Engineer: The binder, a nanobody, covers one face of the target, a ribosomal protein eL8/eL30/eS12/Gadd45 domain-containing protein. That face is built from helix, strand and loop residues. Here are the starting sequences, with residues numbered sequentially along each chain rather than by an antibody scheme.

Target: MSDLNKLIKAKVKEGKVIMGYGEVLKLLKTQKLKKVVYANNLPADKIKMIEHNSKISKTDIEEYQGNGMDLGLVCGKPFSVGVIAIKGSEK
Starting binder: QVQLVESGGGSVQAGGSLRLSCAASGYISDFLSVGWFRQAPGKEREGVAALRVVLEEPYYADSVKGRFTVSLDNAKNTVYLQMNSLKPEDTALYYCAAGNKPGPGDLSGERYEYWGQGTQVTVSA

The predicted pose of the binder on its target:
């Protein structure tokens, strides 16, 4: 958990974090990402969709050990964030 | 309302094999996770094996790794547990479960909303 938090915070500072289910899903359909992280209260149908596209793109996927408000906080946002994507170093 | 029905339980000698099946009344593809749990007399129910349906990513308890294999046949809408190299310690009532709930790990019962009635597995020395 703290290692994942460190990664997210660092990548937010680098401008390499995309936030939002729709935006993340769009990226997953076209490329391999470094990692997708979703809040533990994301609805199951959305989780399955993210899992499907992550499997196809061979993107690492991880469940955040916290709800959308917790994930938003780590991303520096005062609102709930259900899904984020962490872009790779060159992309 | 989804019903899960286990089958394939029975008695075997140590070293033997059994294959459990779990048929669902609804589509298994509608769930996030499916899994197998067991409860031996005098013990708490424990997670044995689970599968993320979309990822097809299995998770196993340490006590069964290398001996048990969970799988899903979407066409037959059936979850299987192949149990090899059975030991007397594997004797238990085995439950099939399916769910969409958040919770710790796929081997935690908190993720599972629907449960079968169980099928008995007895392994004699």
């Amino acid at each position: 958990m703290s290692d994942l938090n460190k990664l997210i915070k660092a990548k937010v500072k680098e401008g390499k974090v995309i936030m939002g289910y729709g935006e993340v899903l769009k990226l997953l359909k076209t490329q391999k990402l470094k990692k997708v992280v979703y809040a533990n209260n994301l609805p199951a149908d959305k989780i399955k969709m993210i899992e499907h596209n992550s499997k196809i793109s061979k993107t690492d996927i991880e469940e955040y050990q916290g709800n959308g408000m917790d994930l938003g906080l780590v991303c520096g946002k005062p609102f709930s964030v259900g899904v984020i994507a962490i872009k790779g170093s060159e992309k | 309302q989804v019903q899960l029905v286990e089958s394939g339980g029975g008695s075997v000698q140590a070293g033997g094999s059994l294959r459990l099946s779990c048929a669902a009344s609804g589509y298994i593809s509608d769930f996030l996770s499916v899994g197998w749990f067991r409860q031996a007399p005098g013990k708490e129910r424990e997670g044995v094996a689970a599968l993320r349906v979309v990822l097809e990513e299995p998770y196993y308890a340490d006590s069964v790794k290398g001996r048990f294999t969970v799988s899903l046949d979407n066409a037959k809408n059936t979850v299987y547990l192949q149990m090899n190299s059975l030991k007397p310690e594997d004797t238990a009532l085995y439950y099939c479960a399916a769910g969409n709930k958040p919770g710790p790990g796929d081997l935690s019962g908190e993720r599972y909303e629907y449960w079968g009635q169980g099928t008995q597995v007895t392994v004699s020395a």

What does the surface offer, and how does the starting design use it?

Analyst: The target's helices contribute Ala44, Ile47, Lys48, Glu51, His52 and Lys55, its strands Tyr38, Ile61 and Glu63, and its loops Asn40, Leu42 and Gln65. It is a mix of greasy patches and charges of both signs. In the starting model, the binder's Arg52 bonds with target Tyr38, Glu51 and Glu63, and its Arg111 pairs with Glu63. Binder Glu56 pairs with Lys55, while Leu32, Val54, Leu55 and Asn100 pack against the helices. The backbone of binder Asp30 hydrogen-bonds to Lys48. All of this is computed: a structure prediction model's interface score, not a laboratory assay, labels each effect. Whether any design really binds is unknown.

Engineer: The first mutant combines p.Leu32Phe in CDR1 with p.Gly103Gln and p.Arg111Gly in CDR3. How does it compare with the start?

Analyst: The predicted effect is strongly negative, so the start remains the current lead. Leu32 packs on target Ile47 and Arg111 pairs with Glu63, while Gly103 only grazes Glu63. The model can't place the mutant reliably, so its new contacts can't be read. Glycine at 111 has no charge to offer Glu63, which probably hurts, but the three changes aren't separated.

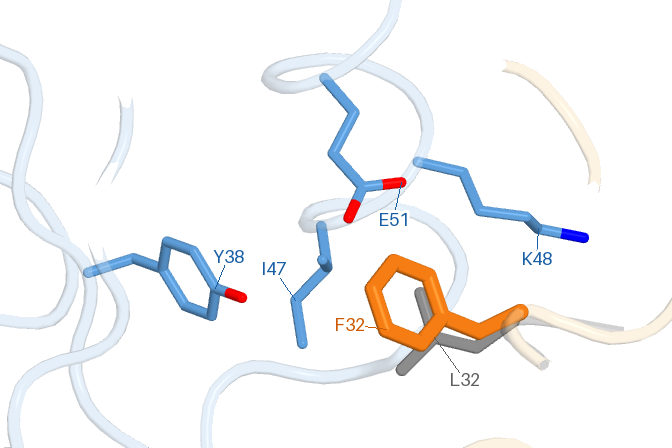
p.Leu32Phe laid onto the earlier design's pose, with the old side chain in gray, the new one in orange and target Tyr38, Ile47, Lys48 and Glu51 in blue. In every panel, a dashed line is a polar contact in that particular model; a bond that most other predictions lack is treated as absent in the text.

Engineer: Next is a single CDR3 change, p.Pro104Gly.

Analyst: Computed binding stays about level, and the change is not carried forward. Neither proline nor glycine makes a steady contact with the target here, which likely explains the indifference.

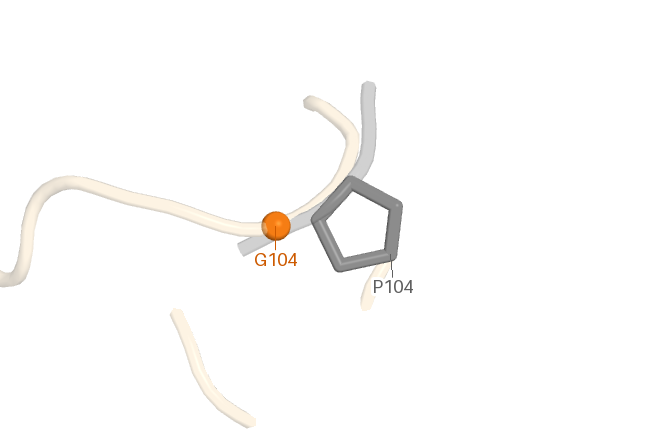
p.Pro104Gly in close-up, with no target residue near enough to be drawn.

Engineer: This mutant pairs p.Val54Ile in CDR2 with p.Glu110Ser in CDR3.

Analyst: Computed binding goes up, and both changes enter the current lead. Val54 already packs on target Lys48, Glu51 and His52. Ile54 keeps those neighbours, and its backbone adds a hydrogen bond to Lys55. Isoleucine's extra bulk plausibly suits this spot. Position 110 has no steady target contact before or after, though its share of the gain is untested.

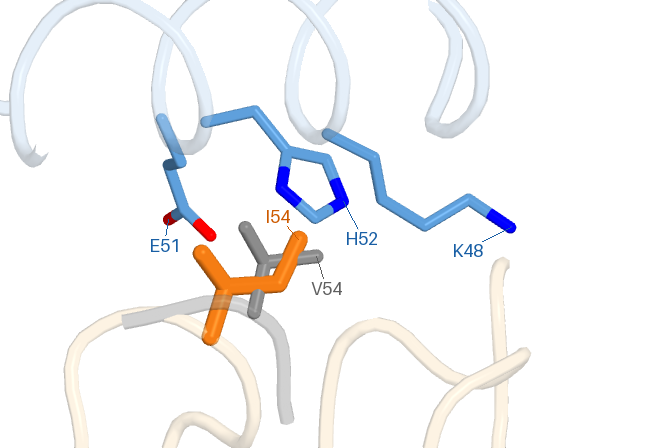
p.Val54Ile beside target Lys48, Glu51 and His52.

Engineer: Now p.Arg52Val in CDR2 comes with p.Gly103Ser in CDR3.

Analyst: The modelled interaction gets much weaker, and the current lead stands. Arg52 hydrogen-bonds to target Tyr38 and forms salt bridges with Glu51 and Glu63; Gly103 lies lightly against Asn40 and Glu63. The mutant has no dependable pose. Valine can't replace arginine's charge, a likely part of the loss, although the serine arrives with it.

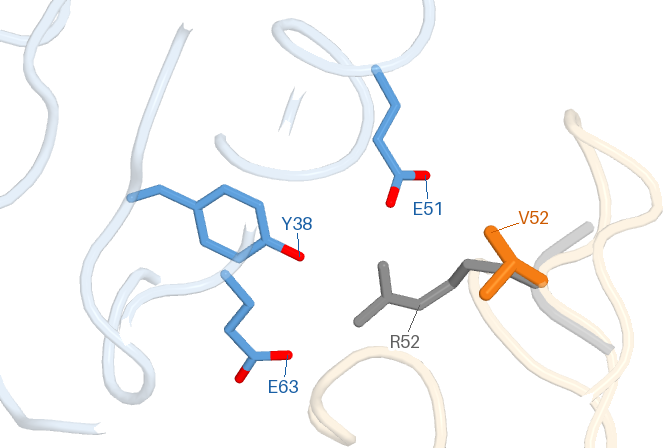
p.Arg52Val laid onto the earlier design's pose, near target Tyr38, Glu51 and Glu63.

Engineer: Three CDR2 changes come together here: p.Arg52Tyr, p.Ile54His and p.Leu55His.

Analyst: A large predicted loss, so none is kept. In the current lead, Arg52 serves Tyr38 and the two glutamates, Ile54 packs along the helix, and Leu55 packs on target Glu51 and Ile61. No trustworthy arrangement emerges for the replacements. The set trades a positive charge and two greasy side chains for more polar rings, which may suit these neighbours poorly, but no single change can be blamed.

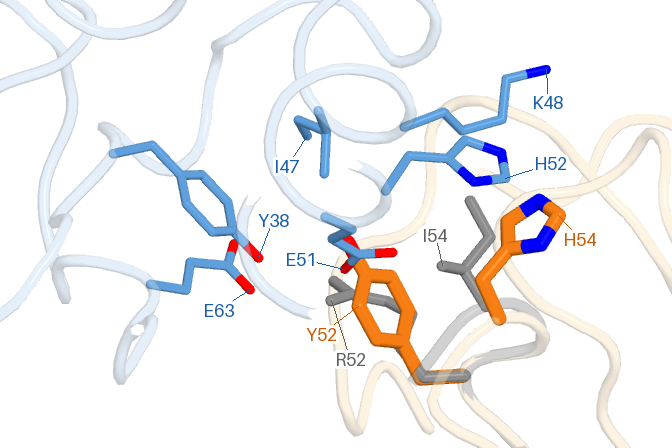
p.Ile54His and p.Arg52Tyr laid onto the earlier design's pose, near target Tyr38, Ile47, Lys48, Glu51, His52 and Glu63.

Engineer: What about p.Asp30Tyr in CDR1 with p.Pro102Ile in CDR3?

Analyst: No real change is predicted, and the current lead is retained. Residue 30 holds target Lys48 through its backbone, and that bond survives the new side chain. At 102, packing moves from Asn41 to Asn40 and Ile47. One greasy contact seems to stand in for another.

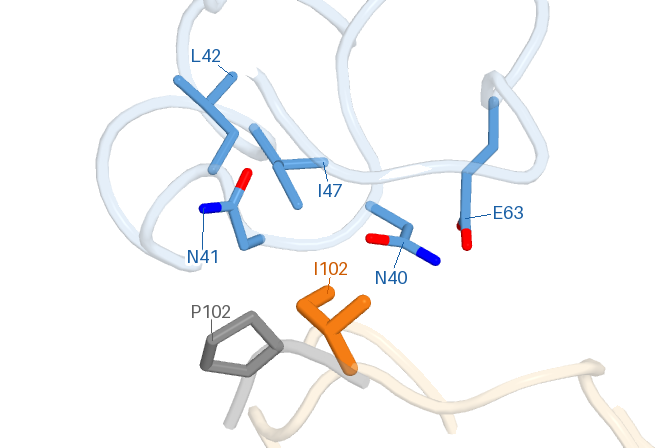
p.Pro102Ile near target Asn40, Asn41, Leu42, Ile47 and Glu63.

Engineer: A single CDR2 change follows, p.Glu57Lys.

Analyst: It is expected to enhance affinity, and Lys57 joins the current lead. Glu57 has no steady target contact, and Lys57 manages only a light touch on Ile61. That is too little to explain the gain. The reversal of charge may matter at longer range, but this is a guess.

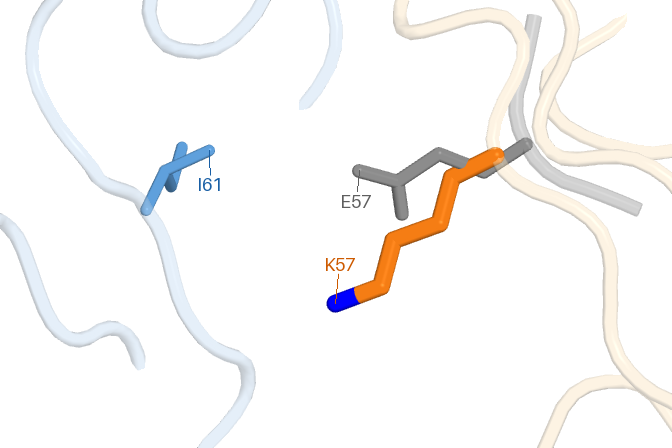
p.Glu57Lys beside target Ile61.

Engineer: Position 52 returns, this time as p.Arg52Lys alone.

Analyst: The predicted effect is positive, and Lys52 is carried forward. Both side chains hydrogen-bond to target Tyr38, but the salt bridge moves from Glu51 to Glu63. Elsewhere, binder Leu32 gains packing on Ala44, while Asn100 loses its hydrogen bond to Lys48 and Pro102 its packing on Asn41. Lysine keeps the positive charge, which fits a site lined with glutamates, yet the mixed contacts don't fully account for the improvement.

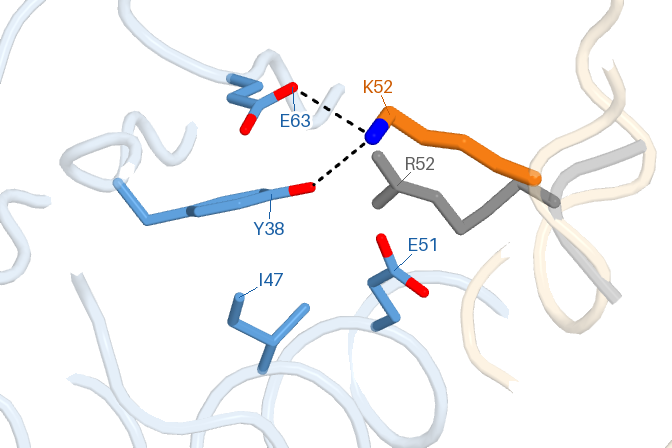
p.Arg52Lys near target Tyr38, Ile47, Glu51 and Glu63.

Engineer: Next, p.Phe31Glu in CDR1, on its own.

Analyst: Computed binding goes down sharply, and Phe31 stays. It has no steady target contact in the current lead, and the mutant gives no reliable pose, so the contacts don't explain the loss. Swapping a large aromatic for a charged side chain may disturb the loop itself.

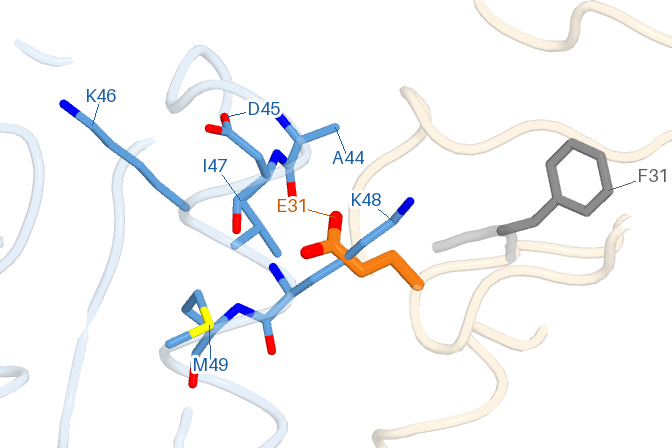
p.Phe31Glu laid onto the earlier design's pose, near target Ala44, Asp45, Lys46, Ile47, Lys48 and Met49.

Engineer: This mutant brings p.Ser33Asp in CDR1, p.Lys52Arg in CDR2 and p.Pro104Gly in CDR3.

Analyst: The modelled interaction gets stronger, and all three changes enter the current lead. Arg52 keeps the salt bridge with target Glu63 but drops the hydrogen bond to Tyr38. Position 33 touches nothing steadily in either version, and Gly104 gives up light contacts with Asn40 and Gln65. Elsewhere, Asn100 regains its hydrogen bond to Lys48, Pro102 packs on Asn40 and Ile47, and binder Asp106 no longer crowds the like-charged Glu63. Easing that repulsion may help, but the credit can't be divided.

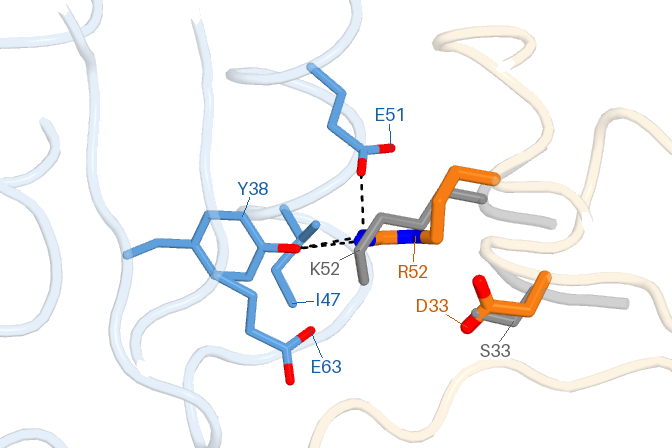
p.Lys52Arg and p.Ser33Asp near target Tyr38, Ile47, Glu51 and Glu63.

Engineer: Now p.Ile54Leu in CDR2 joins p.Arg111Tyr in CDR3.

Analyst: A large loss is predicted, and both changes are dropped. Ile54 packs on target Lys48, Glu51 and His52, with its backbone bonded to Lys55, and Arg111 pairs with Glu63. The mutant's pose is too uncertain to compare. Tyrosine lacks the charge for that salt bridge, a probable contributor, but leucine's share is unknown.

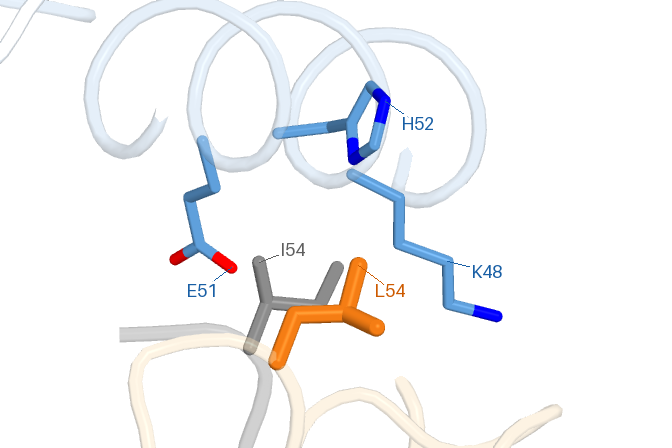
p.Ile54Leu near target Lys48, Glu51 and His52.

Engineer: The same p.Ile54Leu appears again, now with p.Phe31Asp in CDR1.

Analyst: It is expected to reduce affinity greatly, so the current lead holds. Phe31 only brushes target Lys48, and again no confident placement results. An acid near a lysine might look attractive, yet as with glutamate the prediction falls. Losing the aromatic may outweigh any attraction, though leucine at 54 clouds the reading.

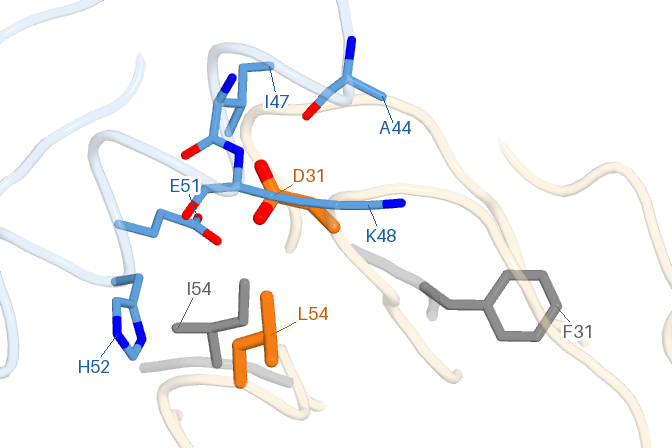
p.Ile54Leu and p.Phe31Asp laid onto the earlier design's pose, near target Ala44, Ile47, Lys48, Glu51 and His52.

Engineer: Here is p.Asn100Ile, a lone CDR3 change.

Analyst: The predicted effect is strongly negative, and Asn100 is kept. Asparagine packs on target Ala44 and hydrogen-bonds to Lys48; isoleucine only skims Ala44. The salt bridge between Arg52 and Glu63 disappears too. A purely greasy side chain can't supply the lost polar bond, which is the likeliest reason.

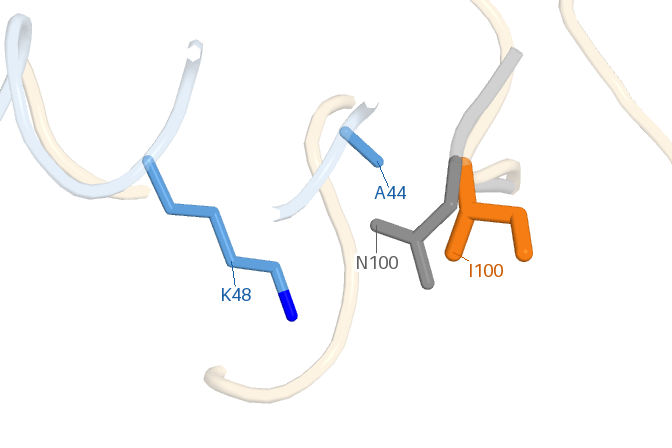
p.Asn100Ile beside target Ala44 and Lys48.

Engineer: Next come p.Asp30Glu in CDR1 and p.Arg111Ser in CDR3.

Analyst: Computed binding drops steeply, and neither change is adopted. The backbone bond from residue 30 to target Lys48 persists, but Ser111 has no steady contact where Arg111 pairs with Glu63. Leu32 also loses Ala44, while Arg52 gains packing on Glu51. The missing charge at 111 is the more plausible cause, though the pair isn't separated.

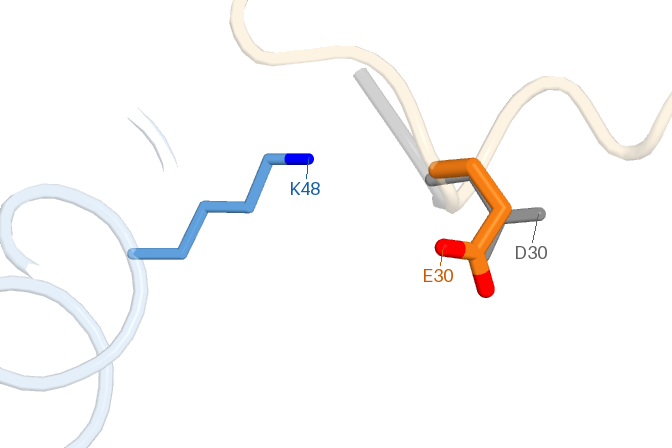
p.Asp30Glu beside target Lys48.

Engineer: This one combines p.Ile54Val in CDR2 with p.Gly103Arg and p.Arg111Gln in CDR3.

Analyst: The modelled interaction becomes far weaker, and the current lead is unchanged. Val54 keeps every contact of Ile54, including the backbone bond to target Lys55. Gly103, however, loses its backbone bond to Glu63, with Arg103 only grazing Asn40 and Glu63. Gln111 finds no steady partner, and Arg52 swaps its Glu63 salt bridge for packing on Glu51. Weaker charge pairing at Glu63 is a reasonable explanation for the trio.

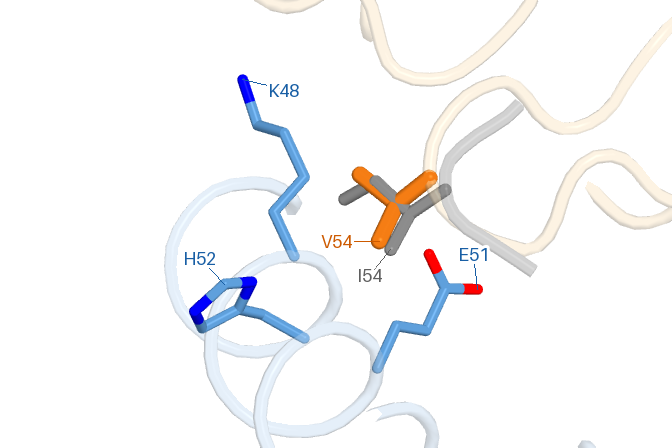
p.Ile54Val near target Lys48, Glu51 and His52.

Engineer: And p.Asn100Arg with p.Gly103Arg, both in CDR3?

Analyst: A large predicted loss, and both are rejected. Arg100 still packs on target Ala44 and gains a salt bridge with Asp45, but it loses the hydrogen bond to Lys48 and sits near that like charge. Arg103 merely touches Asn40, without the backbone bond to Glu63. Repulsion at Lys48 may contribute, alongside the change at 103.

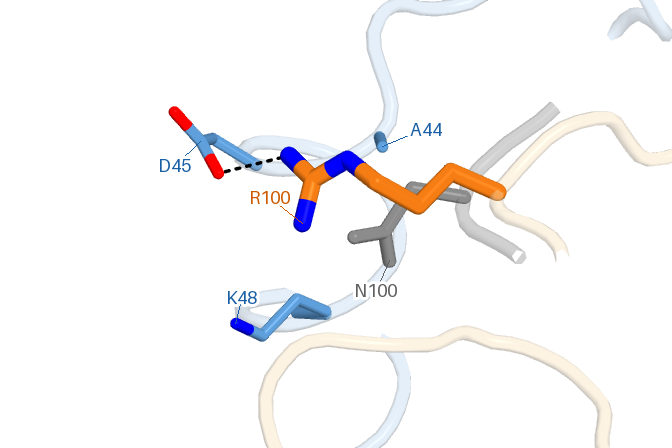
p.Asn100Arg near target Ala44, Asp45 and Lys48.

Engineer: So which design stands as the overall best?

Analyst: It is the mutant with p.Ser33Asp, p.Lys52Arg and p.Pro104Gly, built on the earlier gains. Relative to the start it carries Asp33, Ile54, Lys57, Gly104 and Ser110, with arginine restored at 52. Its computed binding is far better than the start's, and its predicted interface is confident.

Final binder: QVQLVESGGGSVQAGGSLRLSCAASGYISDFLDVGWFRQAPGKEREGVAALRVILEKPYYADSVKGRFTVSLDNAKNTVYLQMNSLKPEDTALYYCAAGNKPGGGDLSGSRYEYWGQGTQVTVSA

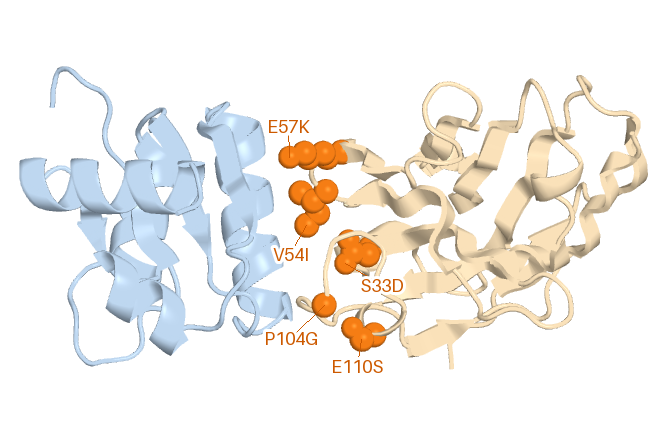
The whole final complex, with the target in pale blue, the binder in pale orange and the side chains that differ from the start as orange spheres.

Engineer: What, then, does this target want from a binder?

Analyst: The predictions favor positive charge facing target Glu63: arginine or lysine at 52, and arginine at 111. Every uncharged replacement there scores far worse, though always alongside other changes. They favor isoleucine at 54 against the helix, with leucine, valine and histidine tested only in combinations. Leu32 and Leu55 supply further greasy packing, but their replacements are never isolated. Asn100 suits Ala44 and Lys48: isoleucine fails alone, and arginine fails beside another change. Gly103 is best left small, with the same caution about combined changes. Phe31 deserves keeping despite its scant contact, since glutamate alone is costly. Lys57 helps by itself for reasons the contacts leave open. Positions 30, 102 and 104 look more tolerant. Above all, avoid removing positive charge near Glu63, or adding it beside Lys48.